Biochemist: What surface does this minibinder cover on its target, a bacterial DUF3781 domain-containing protein?

The target sequence is: MNQTEKSNCDLLNNLEKIHTTEMGVDRIRKNLRLDSGVSDVVDFCKKKISTAECKIYRQGKNWYCEVDGMKITVNAYSYTIITAHRM

The 85-residue starting binder is: DDEEEIEEILESFSAKQREDVIWLAQAADETDEFEEDVEELFEKFGNSGVDVQLLLRLLRLLFRSNRRLFRRAMRAVQRFFRRNQ

Predicted structure:
């Protein structure tokens, strides 16, 4: 894993715990302009996080995942996707 | 005791409502859209028949130690209440 730290491995080893809330789904769809063709927003984000080109780093309480011109923010303790936005 | 009061208010909300409040607290410093998120949360709770004054009290407790977030949250709440006059 490029840019691998112990922290980066931890997120990728726990992909199945990644989830979000109704407000989180709405925020992600709005910010990334995802239409109804993307039926599972969490699965979309997990696939992006899993790509080899995804830059993953920890700052404070959150993981930040930069990939395909977007930045996905995941709380490191709850594995809740907080937000995503275009860079 | 602020912690006890927070727990009592949260217990009056549904599980999904509690998740959205926790989400808001986690998102507060992570996005430029915090004020919009507060307004949307109030609209969701109001549309669900929840007493929005109870939600307001909860937000005051959650953000009282962070002056910047507190002021931003109150501005968003003011906009919500003005819109619903």
């Amino acid at each position: 894993m490029n840019q691998t730290e112990k922290s980066n491995c931890d997120l990728l080893n726990n992909l199945e715990k990644i989830h979000t809330t109704e407000m989180g789904v709405d925020r992600i769809r709005k910010n990334l302009r995802l239409d109804s063709g993307v039926s599972d927003v969490v699965d979309f984000c997990k696939k992006k996080i899993s790509t080899a080109e995804c830059k993953i780093y920890r700052q404070g309480k959150n993981w930040y995942c930069e990939v395909d011109g977007m930045k996905i923010t995941v709380n490191a303790y709850s594995y809740t996707i907080i937000t995503a936005h275009r860079m | 005791d602020d912690e006890e009061e927070i727990e009592e208010i949260l217990e009056s909300f549904s599980a999904k409502q509690r998740e959205d409040v926790i989400w808001l607290a986690q998102a507060a410093d992570e996005t430029d859209e915090f004020e919009e998120d507060v307004e949307e949360l109030f609209e969701k709770f109001g549309n669900s028949g929840v007493d929005v004054q109870l939600l307001l009290r909860l937000l005051r407790l959650l953000f009282r130690s962070n002056r910047r977030l507190f002021r931003r949250a109150m501005r968003a709440v003011q906009r919500f209440f003005r819109r619903n006059q």

Structural biologist: It covers a helix bearing the target's Glu22, Met23, Arg27 and Lys30, the adjoining Thr21, and nearby strands carrying Asn62, Tyr64, Asn75 and Ile82. The binder meets them with its second and third helices and the connecting loop. Both the structures and the binding verdicts drawn from them are computed, not measured.

Biochemist: With the starting binder as the running best, what does Glu36Thr+Lys44Ala do?

Structural biologist: It underperforms in silico. The binder gives up salt bridges to the target's Arg27 and Glu22, and its Asp20 loses hydrogen bonds too. Lost charge pairing is a likely cause, though either substitution could be responsible.

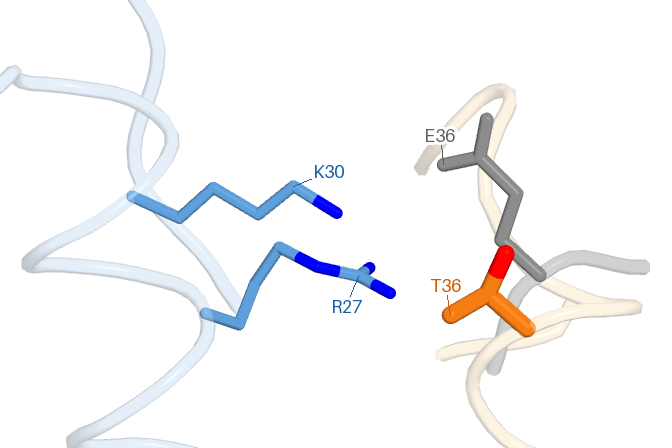
Glu36Thr is shown near target Arg27 and Lys30, with the old side chain gray, the new one orange and target residues blue. Throughout, dashed lines are the polar contacts of just the one model drawn; a bond that most other predictions lack is treated as absent in the text.

Biochemist: What about Ala27Phe+Asp37Ile?

Structural biologist: The predicted effect is negative. Phenylalanine makes fuller contact with the target's Ile82, but isoleucine only rests against the target's Arg27, where aspartate forms a salt bridge. The added nonpolar contact may not repay that loss.

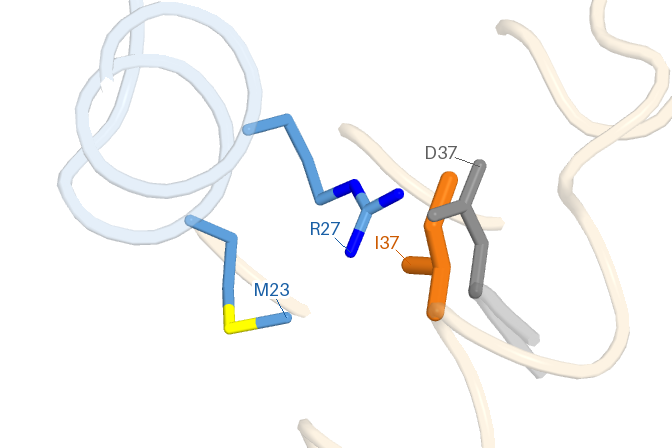
Asp37Ile is shown with target Met23 and Arg27.

Biochemist: And Ser48Ala, in the third helix?

Structural biologist: It is predicted to be harmless, with no real gain, so serine stays. Neither side chain steadily touches the target, although binder Glu40 loses its salt bridge to target Lys30.

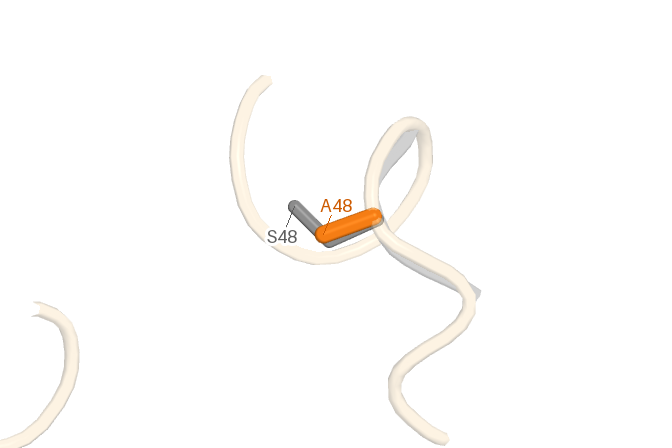
Ser48Ala is shown with no target residue close enough to draw.

Biochemist: How does Glu30Arg+Glu33His fare?

Structural biologist: It is computed to be very unfavorable. Binder Glu30 hydrogen bonds to the target's Asn62 and Tyr64, whereas arginine merely grazes that area. Histidine, in the loop, gains a hydrogen bond to target Arg27. I suspect the loss of an acceptor at position 30, but this mutant cannot separate the two.

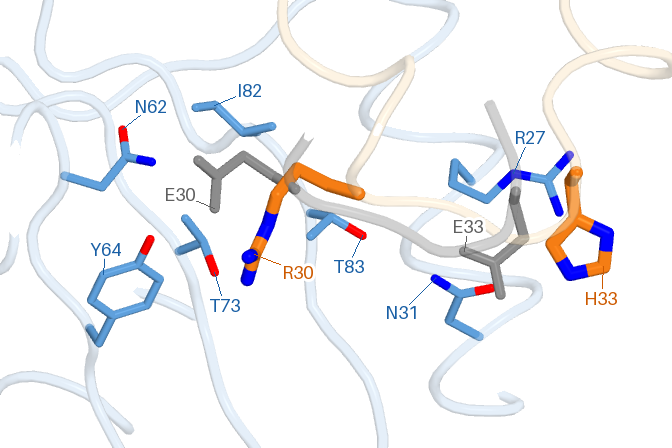
Glu30Arg+Glu33His is shown with target residues including Arg27, Asn62 and Tyr64.

Biochemist: What happens with Lys44Tyr?

Structural biologist: It underperforms badly in silico. Lysine pairs its charge with the target's Glu22 and lays its hydrocarbon stem against Met23. The neutral, stiffer tyrosine does neither, and a new salt bridge from binder Glu33 to target Lys30 apparently cannot compensate.

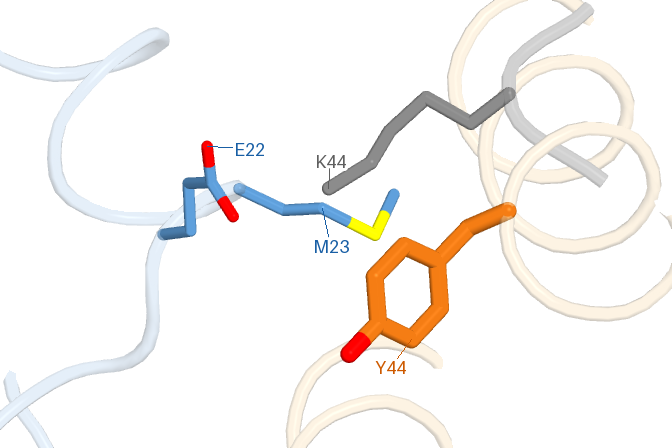
Lys44Tyr appears beside target Glu22 and Met23.

Biochemist: And Leu41Glu, a turn back along that helix?

Structural biologist: The predicted effect is strongly negative. Leucine lies against the target's Met23, and with glutamate the binder has no reliable placement. Putting a charge against that greasy side chain is probably costly.

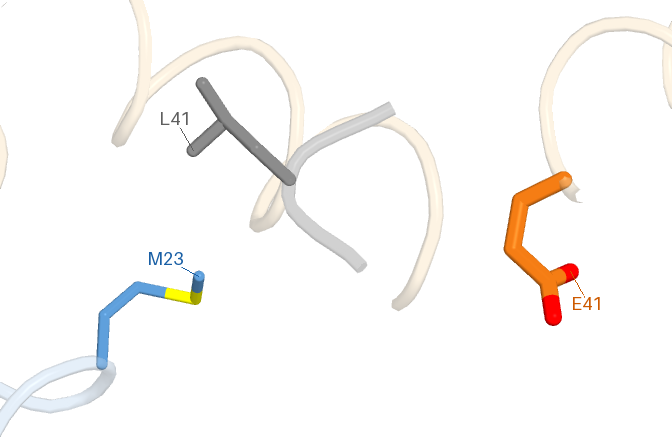
Leu41Glu, laid onto the earlier design's pose, is shown with target Met23.

Biochemist: What about the opposite charge, Leu41Lys?

Structural biologist: That is also predicted to be very harmful, and the pose is again uncertain. Since both charges fare poorly, I infer that the target's Met23 favors a nonpolar neighbor here.

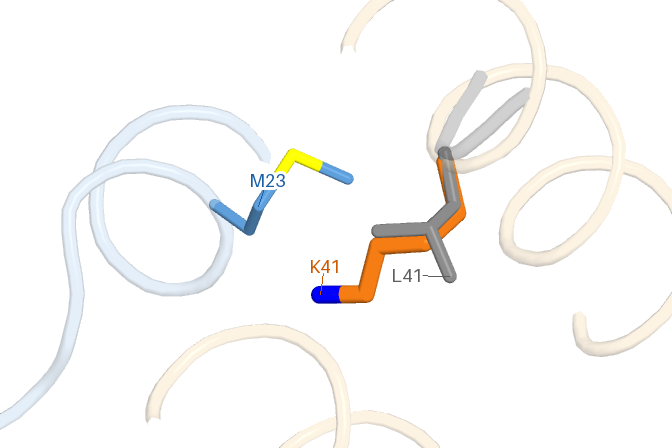
Leu41Lys appears next to target Met23.

Biochemist: What does Gln26Ser do in the second helix?

Structural biologist: It is computed to be highly unfavorable. Glutamine reaches across to the target's Asn75 and Ile82. Serine may be too short to cover them, though there is no dependable pose to inspect.

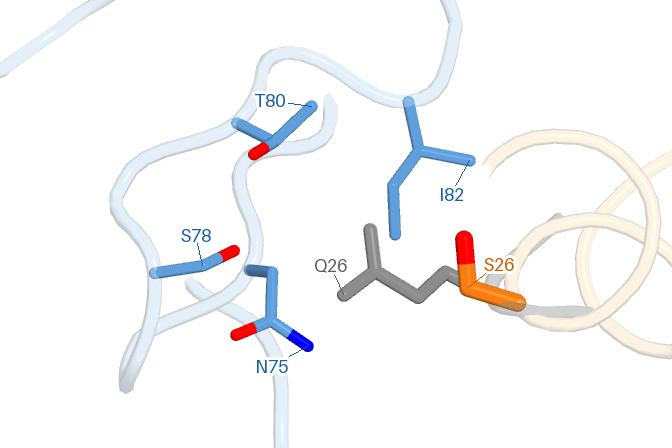
Gln26Ser is shown with target Asn75, Ser78, Thr80 and Ile82.

Biochemist: And Trp23Asn+Gln26Thr?

Structural biologist: This mutant underperforms severely in silico and cannot be placed with confidence. Binder Trp23 spreads over the target's Thr21, Met23, Gly24 and Arg27 and hydrogen bonds to the Ile82 backbone. Asparagine is unlikely to fill that space, but shortening position 26 may matter too.

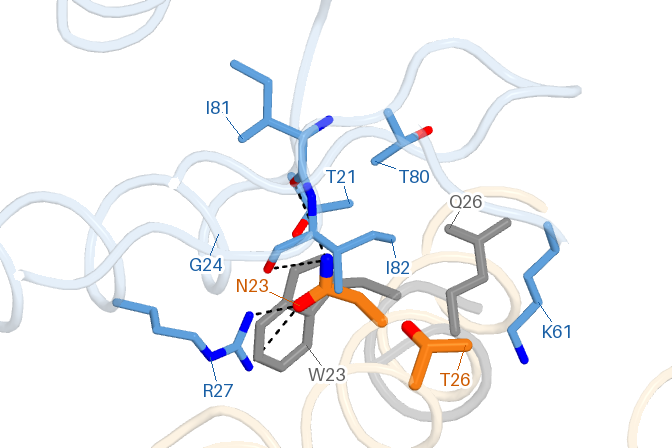
Trp23Asn+Gln26Thr is shown with target residues including Thr21, Gly24, Arg27 and Ile82.

Biochemist: How about Glu19Tyr+Ala27Met?

Structural biologist: The pair is predicted to be very harmful. Originally the glutamate leans on target Thr21 and the alanine just brushes target Ile82. Larger side chains might crowd this face, but without a trustworthy pose the cause stays open.

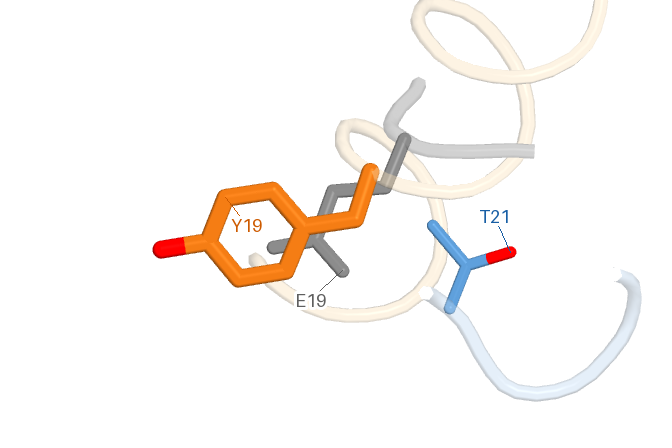
Glu19Tyr appears beside target Thr21.

Biochemist: What comes of Asp37Trp?

Structural biologist: Its predicted effect is sharply negative. Tryptophan touches the target's Arg27 but cannot form aspartate's salt bridge, and binder Glu19, Thr31 and Glu33 lose contacts. As with the isoleucine mutant, bulk seems a poor replacement for negative charge.

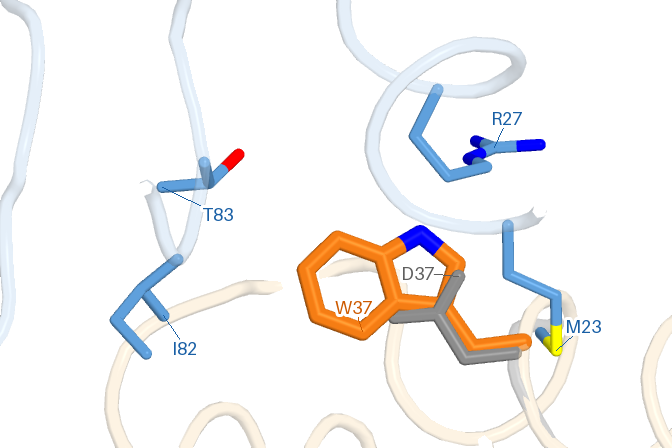
Asp37Trp is shown with target Met23, Arg27, Ile82 and Thr83.

Biochemist: And Trp23Tyr?

Structural biologist: It is computed to be unfavorable. Tyrosine keeps the hydrogen bond to the target's Ile82 backbone and still covers Thr21, Met23 and Gly24, but no longer reaches Arg27. Tryptophan's larger ring probably spans the site better.

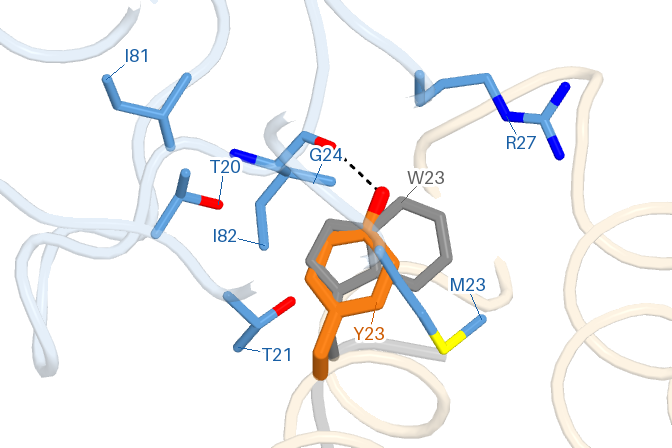
Trp23Tyr is shown with target residues including Thr21, Met23, Arg27 and Ile82.

Biochemist: What about Gln26Leu?

Structural biologist: It outperforms the starting binder in silico and becomes the running best. Leucine keeps contact with the target's Asn75 and Ile82 and adds Thr80, although binder Glu36 loses its salt bridge to target Arg27. Leucine offers more reach than serine or threonine and has no amide to strip of water, which may suit this partly nonpolar patch.

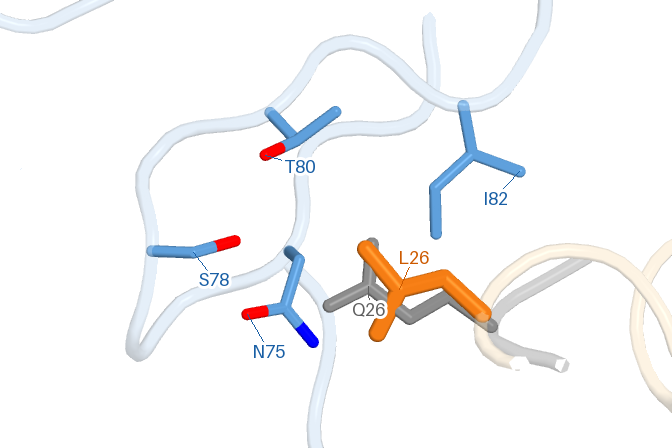
Gln26Leu is shown with target Asn75, Ser78, Thr80 and Ile82.

Biochemist: With Leu26 carried forward, what does Glu19Asn+Lys44Asn do?

Structural biologist: It is predicted to be harmful. Binder Asn19 still meets target Thr21, but Asn44 cannot form the salt bridge to target Glu22 and only skims Met23. Binder Glu40 also sits near the like-charged target Asp26. Poorer charge matching would fit the other Lys44 replacements.

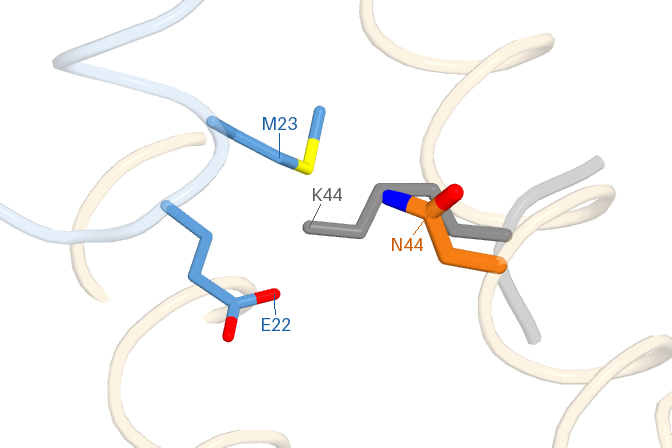
Lys44Asn appears beside target Glu22 and Met23.

Biochemist: And Glu33His+Val77Ala?

Structural biologist: The predicted effect is strongly positive, and both join Leu26 in the running best. Histidine lies against the target's Arg27, as glutamate does, while binder Glu36 regains its salt bridge to that arginine and binder Thr31 leaves target Thr83. Position 77, in the binder's fifth helix, makes no lasting target contact either way. These contacts do not readily explain so large a gain, and neither substitution can be credited alone.

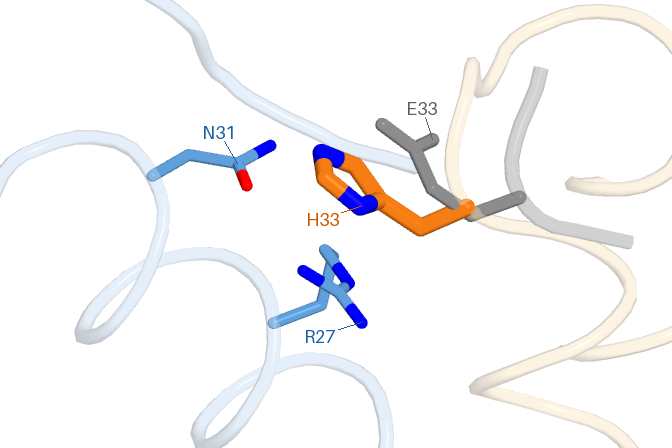
Glu33His is shown with target Arg27 and Asn31.

Biochemist: On that background, how does Asp20Trp fare?

Structural biologist: It underperforms by a wide margin in silico. Aspartate hydrogen bonds to the target's Thr21 and the backbone of Glu22 and Met23, whereas tryptophan retains only nonpolar contact with Met23. A small carboxylate suits the exposed backbone amides at the start of a helix, which probably outweighs repulsion from Glu22.

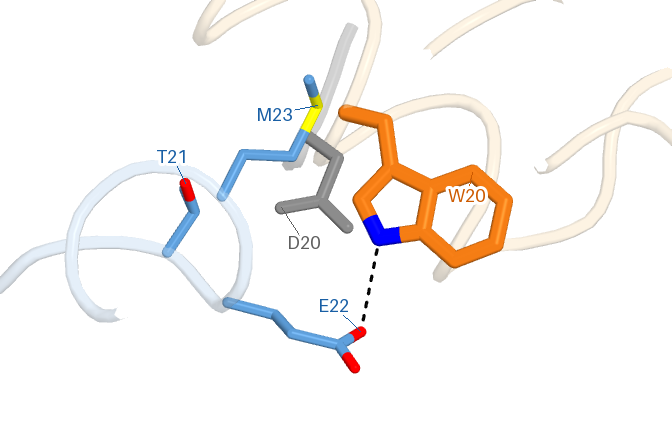
Asp20Trp is shown with target Thr21, Glu22 and Met23.

Biochemist: What does Asn47Arg do?

Structural biologist: Its predicted effect is about neutral, and it is not kept. Neither residue engages the target steadily from this part of the third helix, much as at neighboring position 48.

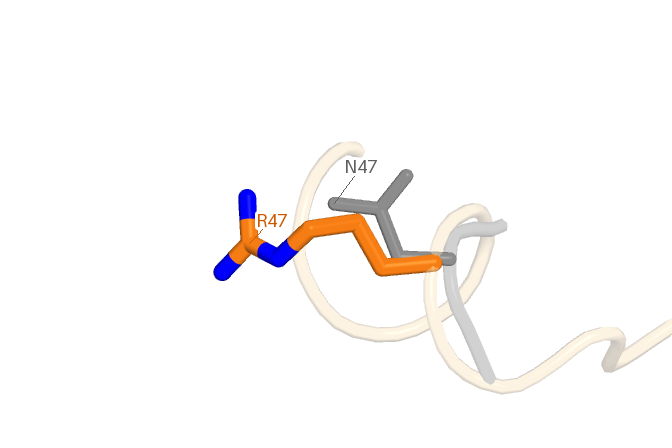
Asn47Arg is shown with no target residue near enough to draw.

Biochemist: How about Asp20Leu+Trp23Lys?

Structural biologist: It is computed to be highly unfavorable, with no reliable pose. Leucine's side chain cannot make aspartate's hydrogen bonds, and lysine swaps a broad ring for a positive charge near the target's Arg27. Either could contribute.

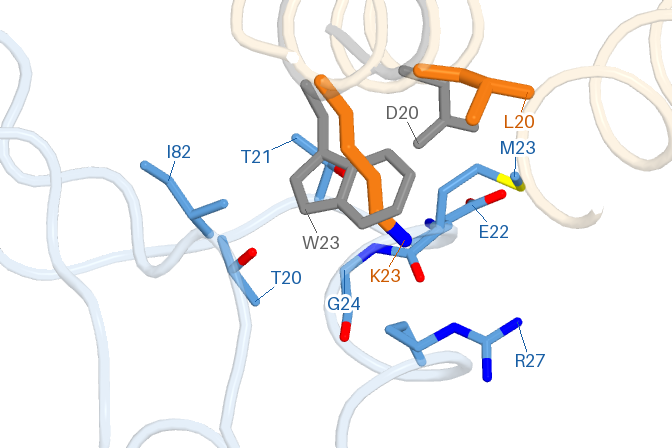
Asp20Leu+Trp23Lys, laid onto the earlier design's pose, is shown with target residues including Thr21, Met23, Arg27 and Ile82.

Biochemist: And Glu19Thr+His33Tyr?

Structural biologist: That mutant is predicted to be very harmful. Threonine scarcely reaches target Thr21. Tyrosine still meets target Arg27, but binder Glu36 loses its salt bridge there. That bridge is also lost with Gln26Leu, so its loss is an incomplete explanation.

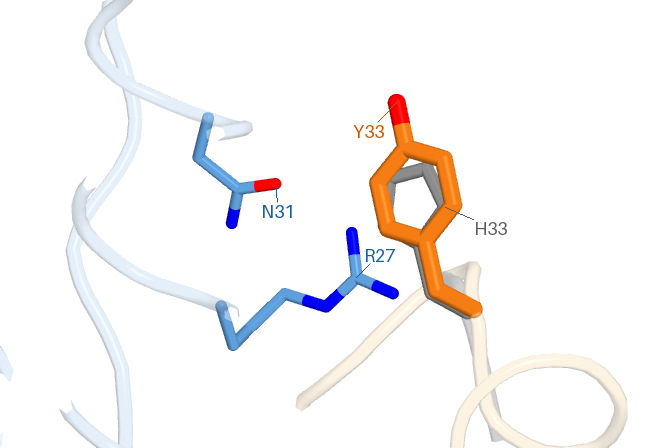
His33Tyr is shown with target Arg27 and Asn31.

Biochemist: Which design is best overall?

Structural biologist: Gln26Leu+Glu33His+Val77Ala, which far outperforms the starting binder in silico and has a confidently predicted interface.

Its sequence is: DDEEEIEEILESFSAKQREDVIWLALAADETDHFEEDVEELFEKFGNSGVDVQLLLRLLRLLFRSNRRLFRRAMRAAQRFFRRNQ

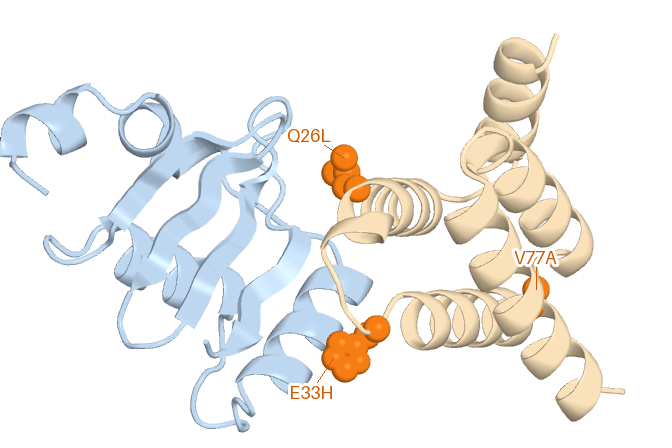
The whole final complex is shown with the target pale blue, the binder pale orange and the side chains of Gln26Leu+Glu33His+Val77Ala as orange spheres.

Biochemist: So what does this target want from a binder?

Structural biologist: The predictions favor a nonpolar center ringed by matched polar groups. In the center, the binder's Trp23 spans the gap between the target's helix and Ile82, its Leu26 covers target Asn75, Thr80 and Ile82, and its Leu41 meets target Met23.

Around them, they favor a small acceptor, Asp20, at the start of the target's helix, an acidic Asp37 facing target Arg27, and a long, basic Lys44 facing target Glu22. Binder Glu30, Glu36 and the His33 and Ala77 pair also look worth keeping, though that evidence comes only from combined substitutions.

The changes tried at binder positions 47 and 48 make little difference. What the predictions disfavor is charge at 41, a short polar side chain at 26, a smaller side chain at 23, and trading the hydrogen bonds or salt bridges at 20, 37 and 44 for aromatic bulk.